# Antibody side chains at the surface of a DUF1330 protein

The target was a bacterial DUF1330 domain-containing protein.

Target sequence: MNGIELDPKRVLVAESQVPSGKPVTMINLVQFNDHAQYGDTFEKPCSGMEAYLQRYAPIFNEVAALEQIEGIEIVYLGNVASTILGTIDPIWDAVALVRYPTFKAFRKIIESPLYRERAEKHRKAALKAWEFIATYQP

Starting antibody Fv, numbered sequentially along each chain: VH: DVQLQESGPSLVKPSQTLSLTCSVTGDSISNGAWSWIRKFPGNRLEYMGYVFPTGVTVYNPSLKSRISITRDTSKNQYYLDLNSVTTEDTATYYCANYNLEYWGQGTLVTVSA VL: DIVLTQSPATLSVTPGNSVSLSCRASQSIFLFLHWYQQKSHESPRLLIKYAKTLESGIPSRFSGSGSGTDFTLSINSVETEDFGMYFCQQTVILHWTFGGGTKLEIK

Backbone model:
């Protein structure tokens, strides 16, 4: 398995650890596969980055619109130039800070049948590694 | 492969509703997301909005009070309605798929008394 | 809104020479930048998606580079069929916008 699956129990624990009804900012550290890892599903070959940007992201946007989630903001996007201190594996490619209006809004997206059936496979195929951290402003 | 064609009136009076049809061949509109774009005199392009496979829509905030994008999957068509037009809505209107790989030929709509 | 600034507004070139067209974003858009060509009396045509990925059927003399805020479309050995307008577009999750365009014309 090339991506890290979201554990529903850990998601619920994370929700209990953030202020209810207030914005949360998700820190995403990602490393892309060179080639998207679809296994035996006969998806057209592409790079991991192509799978993420061209296949996963549109479906994520559709789910957000379907669930009527407004106020999702990209606070920061960056290419990783160097890891000055930390682990030597994974070697991260990019950082995205994405703010959701509430943790519940994030849950509505990832728990959507459309997300689970159509989006999640592309994320798993695209990513070699993923660190996903919930934060809030005190 | 995929072909898109706009149709509708070329002249609309101020305060009326501009209504356009995009006919799609070579793919089912249920399988992807579809969009409307316009190009003003002076070469400025504006993304107007799109409709997803589930029928949910996303609109440019500047148009949100006036725009409606709908579809008829049985006819493989989707539609643009722009209410309360002014001369500033004079533009060439394009339909296209979500990631703008396939475009219609464009239709010039003039808003004039 | 994210503003995309294209420069130069007009670029004159003799066929056979190479050119570079600039698109600069008002804030980081990572790789969410796409390039289009529009010739006179034609619809726009997608050339490059996600800053660097060449669209199927586009000649290899076209290439894209950059990330973050500064992006470049390069045309190696311009051909007479390449003259026209070039637009960049960003597709960040919030609001999609286009640049003002660069006109590529024969010198």
């Amino acid at each position: 398995m090339n991506g890290i699956e979201l554990d529903p129990k850990r998601v619920l624990v994370a929700e209990s650890q953030v202020p209810s009804g207030k914005p949360v900012t998700m820190i995403n550290l990602v490393q892309f596969n060179d080639h998207a890892q679809y296994g035996d599903t006969f998806e057209k070959p592409c790079s991991g980055m192509e799978a993420y940007l061209q296949r996963y992201a549109p479906i994520f946007n559709e789910v957000a619109a379907l669930e009527q989630i407004e106020g999702i903001e990209i606070v920061y996007l960056g290419n990783v130039a160097s890891t000055i201190l930390g682990t030597i594996d994974p070697i991260w490619d990019a950082v995205a800070l994405v703010r959701y209006p509430t943790f519940k809004a994030f849950r509505k997206i990832i728990e959507s049948p459309l997300y689970r059936e159509r989006a999640e496979k592309h994320r798993k195929a695209a990513l070699k590694a993923w660190e996903f951290i919930a934060t809030y402003q005190p | 492969d995929v072909q898109l064609q706009e149709s509708g009136p070329s002249l609309v009076k101020p305060s009326q509703t501009l209504s356009l049809t995009c006919s799609v061949t070579g793919d089912s509109i249920s399988n992807g997301a579809w969009s409307w774009i316009r190009k003003f005199p002076g070469n400025r392009l504006e993304y107007m909005g799109y409709v997803f496979p589930t029928g949910v829509t996303v609109y440019n905030p500047s148009l949100k009070s006036r725009i409606s994008i709908t579809r008829d999957t049985s006819k493989n068509q989707y539609y643009l309605d722009l209410n309360s037009v002014t001369t500033e809505d004079t533009a060439t209107y394009y339909c296209a798929n979500y990631n703008l790989e396939y475009w219609g030929q464009g239709t010039l709509v003039t808003v004039s008394a | 809104d994210i503003v995309l600034t294209q420069s130069p507004a007009t670029l004159s070139v003799t066929p056979g020479n190479s050119v570079s067209l600039s698109c600069r974003a008002s804030q980081s858009i990572f790789l969410f930048l796409h390039w289009y060509q529009q010739k006179s009396h034609e619809s726009p045509r997608l050339l490059i998606k996600y800053a660097k990925t060449l669209e199927s059927g586009i000649p290899s003399r076209f290439s894209g580079s950059g990330s973050g805020t500064d992006f470049t479309l390069s045309i190696n050995s311009v051909e007479t069929e390449d003259f026209g307008m070039y637009f960049c577009q960003q597709t960040v999750i919030l609001h999609w916008t286009f640049g003002g365009g660069t006109k590529l014309e024969i010198k």

Every structure described here, and every gain, loss or tie in binding, was computed rather than measured.

## The second loops of VH and VL

The first mutant changed VH proline 53 to arginine and VL tyrosine 50 to histidine, and was predicted to bind far less avidly than the starting design. VH Pro53 had rested against target Glu62, while VL Tyr50 had touched target Leu53 and Gln54 and hydrogen-bonded to the Leu53 backbone. The mutant could not be placed reliably on the target, and either replacement might have been responsible. The starting design remained the current lead.

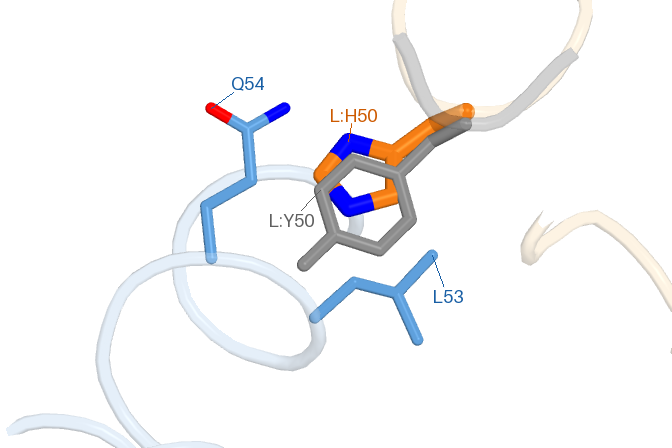
VL tyrosine 50 to histidine, overlaid on the earlier pose near target Leu53 and Gln54, with the old side chain gray, the new one orange and target residues blue. In every panel, a dashed line is a polar contact in that particular model; the text follows the consensus of the predictions, so the two can differ.

The VH phenylalanine 52 to lysine variant bound far worse, by prediction. The ring had lain against target Asn61 and Glu62, and although lysine might seem a natural partner for a glutamate, no dependable complex emerged. The site seemed to value the broad face of the ring above an opposite charge.

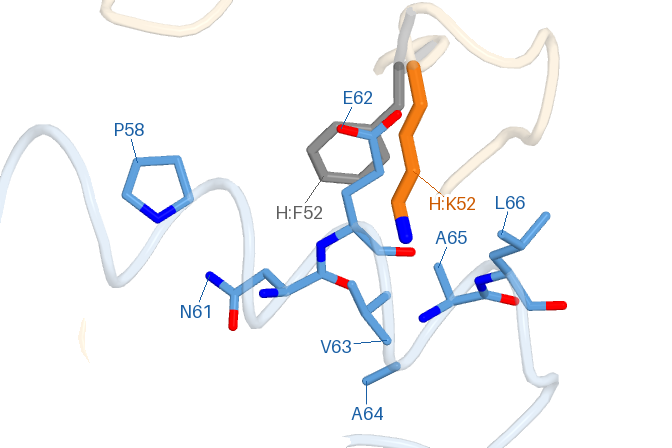
VH phenylalanine 52 to lysine, overlaid on the earlier pose, with target Pro58 and Asn61 through Leu66.

What VH phenylalanine 52 to leucine produced was much weaker predicted binding. Leucine kept the position nonpolar, yet the fit against target Asn61 and Glu62 gave way to an uncertain placement. Hydrophobicity alone was apparently not enough, and the size or flatness of the ring probably mattered.

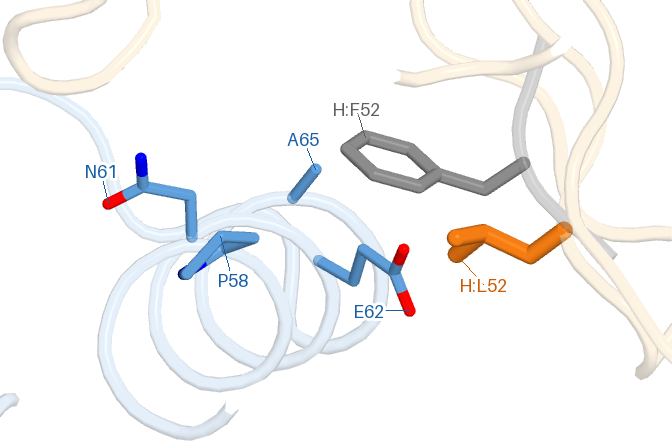
VH phenylalanine 52 to leucine, beside target Pro58, Asn61, Glu62 and Ala65.

## The first VL loop and the target strand

The VL phenylalanine 30 to glutamine mutant was expected to bind far less avidly than the current lead. The phenylalanine had nestled against Leu77, on a strand of the target, and against target Asn79 and Ala94. With glutamine there was no convincing bound structure, perhaps because a flexible, polar amide covered that partly nonpolar patch poorly.

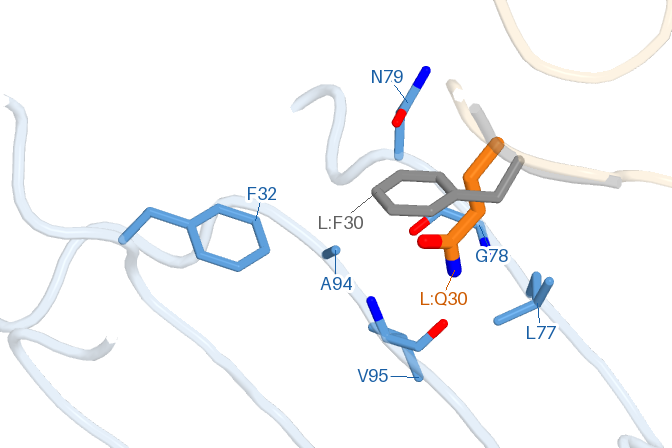
VL phenylalanine 30 to glutamine, overlaid on the earlier pose, with target residues including Leu77, Asn79 and Ala94.

## The target's helical surface

The variant pairing VH tyrosine 98 to asparagine with VL tyrosine 50 to threonine bound far worse in the modelling. VH Tyr98 had leaned on target Pro58, and VL Tyr50 on target Leu53 and Gln54. With both rings exchanged for short polar groups, the antibody found no clear position. Lost reach was a plausible cause, but the two effects could not be separated.

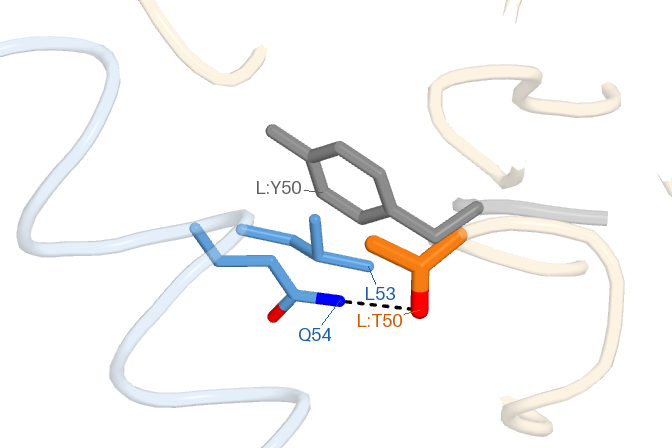
VL tyrosine 50 to threonine, beside target Leu53 and Gln54.

Together, VH valine 56 to leucine and VH valine 58 to alanine produced much weaker computed binding. VH Val56 had sat against target Ala65 and Leu66, whereas VH Val58 had only grazed Ala65. No trustworthy complex was obtained. Its closer contact made position 56 the likelier cause, though this pair alone could not show that.

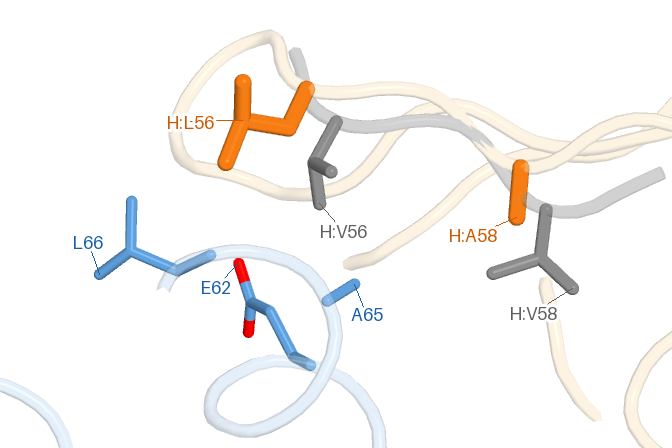
VH valine 56 to leucine and valine 58 to alanine, with target Glu62, Ala65 and Leu66.

The VH phenylalanine 52 to asparagine mutant was predicted to hold the target far less avidly than the current lead. An amide could in principle have hydrogen-bonded with target Asn61 or Glu62, but no settled arrangement appeared. The missing aromatic surface was again the simplest explanation.

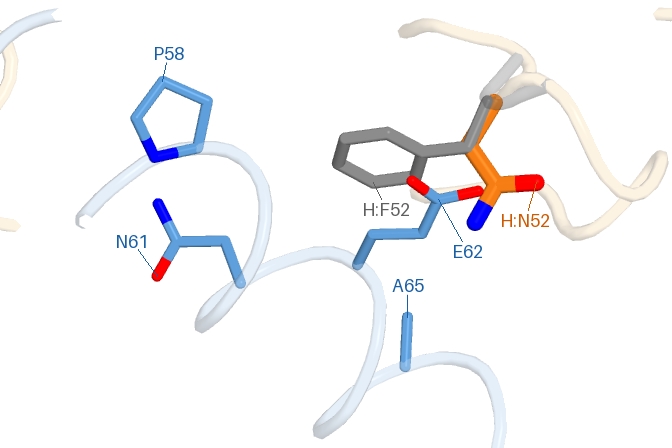
VH phenylalanine 52 to asparagine, overlaid on the earlier pose, with target Pro58, Asn61, Glu62 and Ala65.

The VH phenylalanine 52 to glutamate variant bound far worse, according to the prediction. It put an acid where the ring had met target Glu62, and its placement was unreliable. Repulsion may have contributed, but positive, neutral polar and aliphatic side chains had all fared badly too, which pointed to the loss of the ring itself.

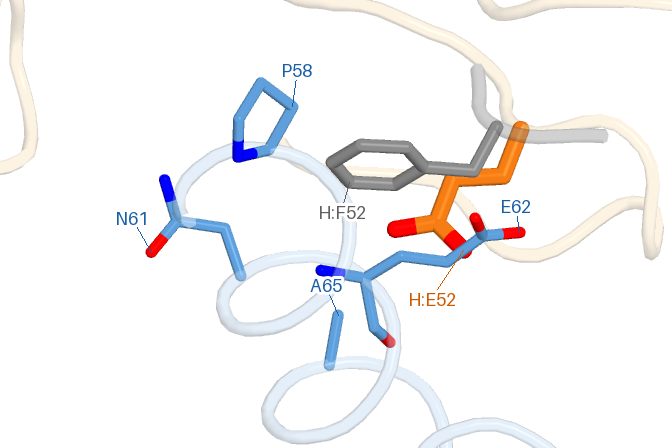
VH phenylalanine 52 to glutamate, overlaid on the earlier pose, with target Pro58, Asn61, Glu62 and Ala65.

What VH valine 56 to leucine produced on its own was much weaker modelled binding. This replacement was therefore enough to unsettle the complex even with VH Val58 intact. Leucine is longer than valine and branches farther from the backbone, so it may have crowded target Ala65 and Leu66, where valine had fitted.

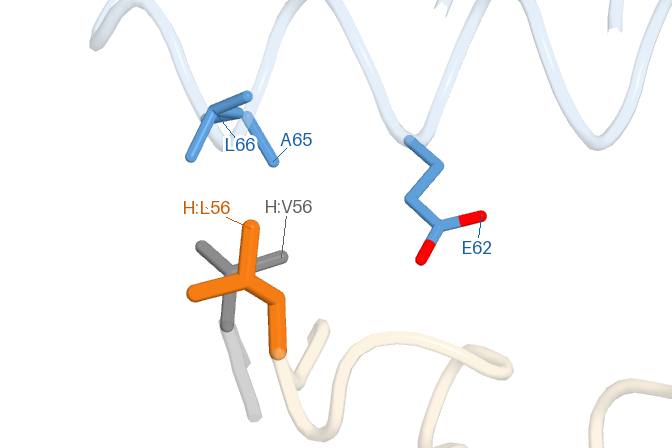
VH valine 56 to leucine, beside target Glu62, Ala65 and Leu66.

## The VL loops and VH position 56

The mutant combining VL leucine 31 to methionine with VL tyrosine 50 to methionine was expected to bind more avidly, and it became the current lead. VL Met31 touched target Met49, as leucine had. VL Met50 gave up the hydrogen bond to the target Leu53 backbone, but stayed against Leu53 and Gln54 and also reached target Glu50.

Elsewhere, VL Phe30 gained contact with target Phe32, and VL Lys49 formed a salt bridge with target Glu50. An unbranched, flexible methionine may have let the loops settle more closely, although this mutant did not reveal which replacement helped.

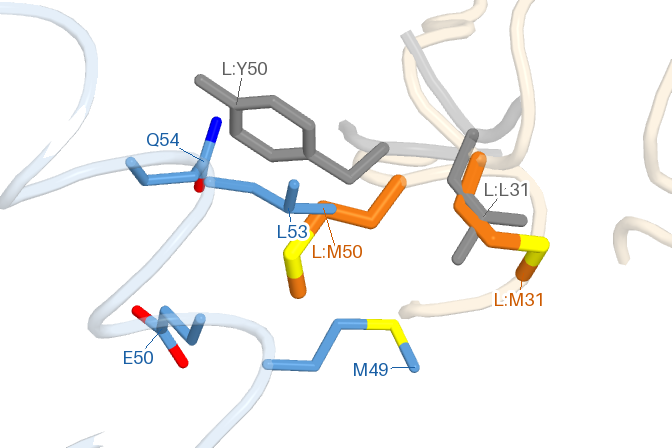
VL leucine 31 to methionine and tyrosine 50 to methionine, with target Met49, Glu50, Leu53 and Gln54.

The variant with VL phenylalanine 30 to leucine and VL isoleucine 93 to tyrosine bound worse than the current lead, by prediction. VL Phe30 had spanned target Phe32, Met49, Leu77, Asn79 and Ala94, while leucine reached only the stretch from Leu77 to Asn79. VL Tyr93 met target Ile74, whereas isoleucine had merely brushed target Asn61.

VL Met31 also parted from target Met49, VL Phe32 left target Leu77, and VH Tyr98 lost a hydrogen bond to target Asn61. The smaller side chain at VL position 30 was a reasonable suspect, but neither replacement was tested alone.

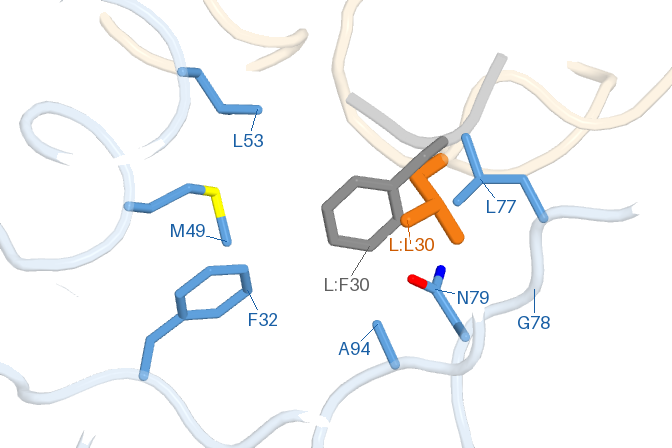
VL phenylalanine 30 to leucine, with target residues including Phe32, Met49, Leu77, Asn79 and Ala94.

Changing VH valine 56 to isoleucine produced much weaker predicted binding. Isoleucine kept the branching of valine and added just one carbon, yet the fit against target Ala65 and Leu66 gave way to no credible complex. Taken with the leucine result, this suggested a tight limit on size.

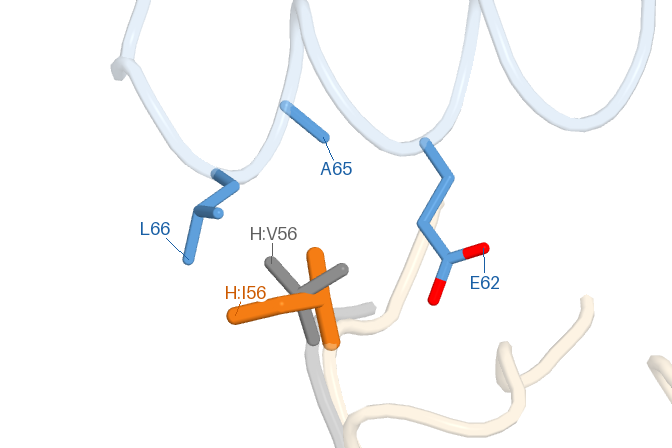
VH valine 56 to isoleucine, beside target Glu62, Ala65 and Leu66.

The VL methionine 50 to tyrosine mutant was computed to bind more avidly, and it took over as the current lead. The restored tyrosine lay against target Leu53 and Gln54, without the Glu50 contact or its original hydrogen bond. The antibody shifted, so that VL Phe30 exchanged target Phe32 and Asn79 for Ile74 and Tyr76. VL Met31 reached target Leu77, while VL Ser28 lost its hydrogen bond to that residue's backbone.

Nonpolar packing along the strand may have outweighed those losses. This design differed from the start only by VL Met31, so the earlier gain appeared to have come from that replacement, despite the methionine at position 50.

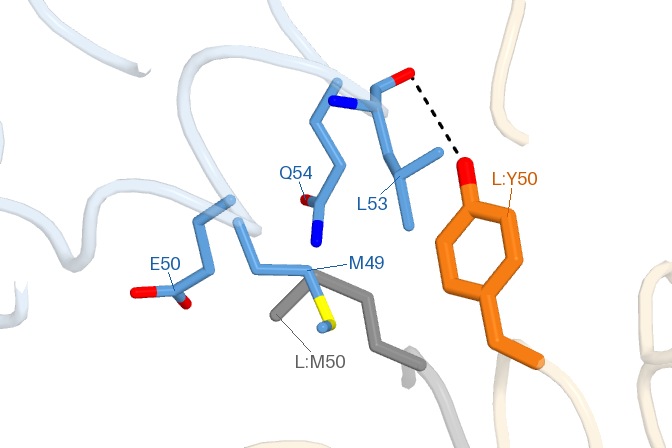
VL methionine 50 to tyrosine, with target Met49, Glu50, Leu53 and Gln54.

## The third loops of VH and VL

The VH asparagine 99 to phenylalanine variant bound better in the prediction, and was carried forward as the current lead. Asparagine had scarcely reached target Gln54, whereas phenylalanine pressed against both Gln54 and Pro58. VL Tyr50 let go of target Gln54 in the process. Aromatic rings often sit favorably against proline, and the larger side chain probably covered helical surface that had been underused.

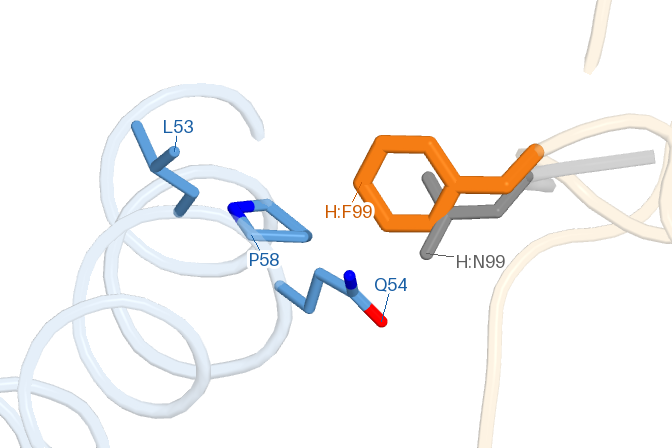
VH asparagine 99 to phenylalanine, beside target Leu53, Gln54 and Pro58.

What VH tyrosine 98 to leucine produced was weaker computed binding, so tyrosine stayed. Leucine preserved the contact with target Pro58, but its side chain could not supply the hydrogen bond to target Asn61. Tyrosine seemed to do two jobs here, offering both a packing surface and a polar group.

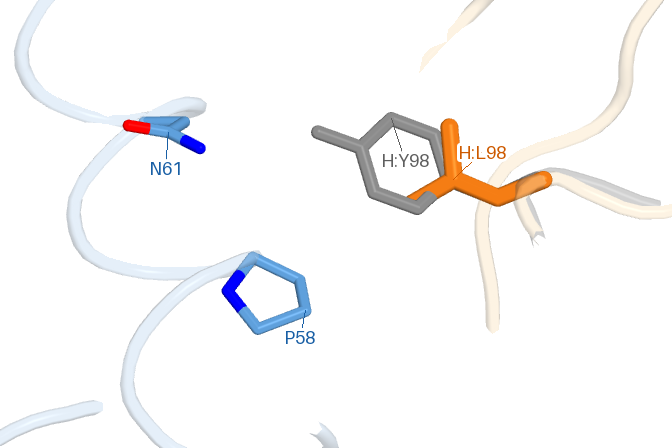
VH tyrosine 98 to leucine, beside target Pro58 and Asn61.

The VL tryptophan 96 to phenylalanine mutant was expected to bind about as well as the current lead, and was not adopted. Tryptophan had made no consistent contact with the target, and phenylalanine only skimmed target Asn61. The antibody nevertheless moved: VH Tyr50 gained a hydrogen bond to target Asn61, VH Phe52 met target Ala65, and VL Phe30 met target Leu53. In exchange, VH Pro53, Thr54 and Phe99 lost their respective contacts with target Glu62, Leu114 and Gln54. The gains and losses apparently balanced.

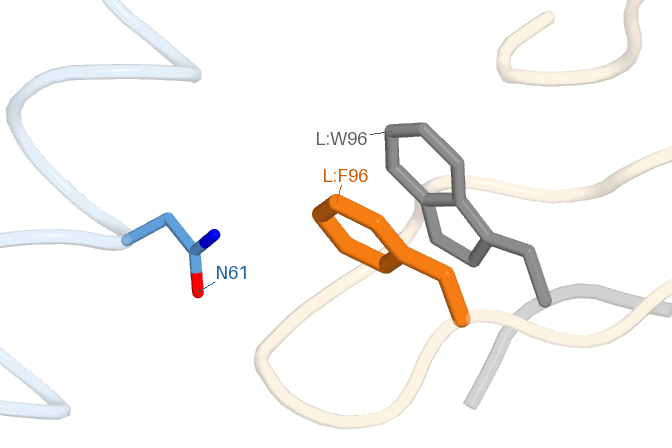
VL tryptophan 96 to phenylalanine, near target Asn61.

## The whole interface

The best design carried two replacements, VL leucine 31 to methionine and VH asparagine 99 to phenylalanine. It was predicted to bind far better than the start, and its interface was modelled with confidence.

Final sequence: VH: DVQLQESGPSLVKPSQTLSLTCSVTGDSISNGAWSWIRKFPGNRLEYMGYVFPTGVTVYNPSLKSRISITRDTSKNQYYLDLNSVTTEDTATYYCANYFLEYWGQGTLVTVSA VL: DIVLTQSPATLSVTPGNSVSLSCRASQSIFMFLHWYQQKSHESPRLLIKYAKTLESGIPSRFSGSGSGTDFTLSINSVETEDFGMYFCQQTVILHWTFGGGTKLEIK

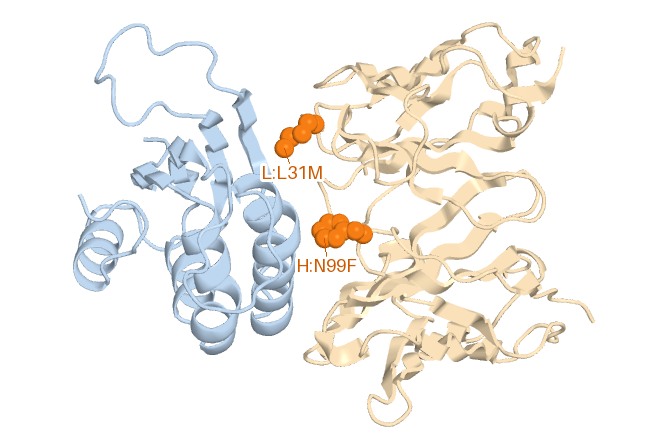
The final complex, with the target pale blue, the antibody pale orange and the side chains that differ from the start as orange spheres.

Along the target's helical surface, the predictions favored aromatic side chains: VH Phe52 against Asn61 and Glu62, VH Phe99 over Gln54 and Pro58, and VH Tyr98 on Pro58 with a hydrogen bond to Asn61. Beside target Leu53, they preferred tyrosine to methionine at VL position 50, and beside target Ala65 they preferred the compact VH Val56. VH Pro53 and the hydrogen-bonding VH Thr54 held target Glu62, though neither was tested alone.

Along the target strand, they favored nonpolar coverage, with the ring of VL Phe30 across Ile74, Tyr76 and Leu77 and the flexible VL Met31 on Leu77. The unchanged VL Phe32 covered the same patch.

The predictions argued against giving up the ring at VH position 52, enlarging VH Val56, putting a polar amide at VL position 30, or removing the hydrogen-bonding side chain at VH position 98. They favored keeping those contacts and adding nonpolar surface where a short side chain had only just reached the target.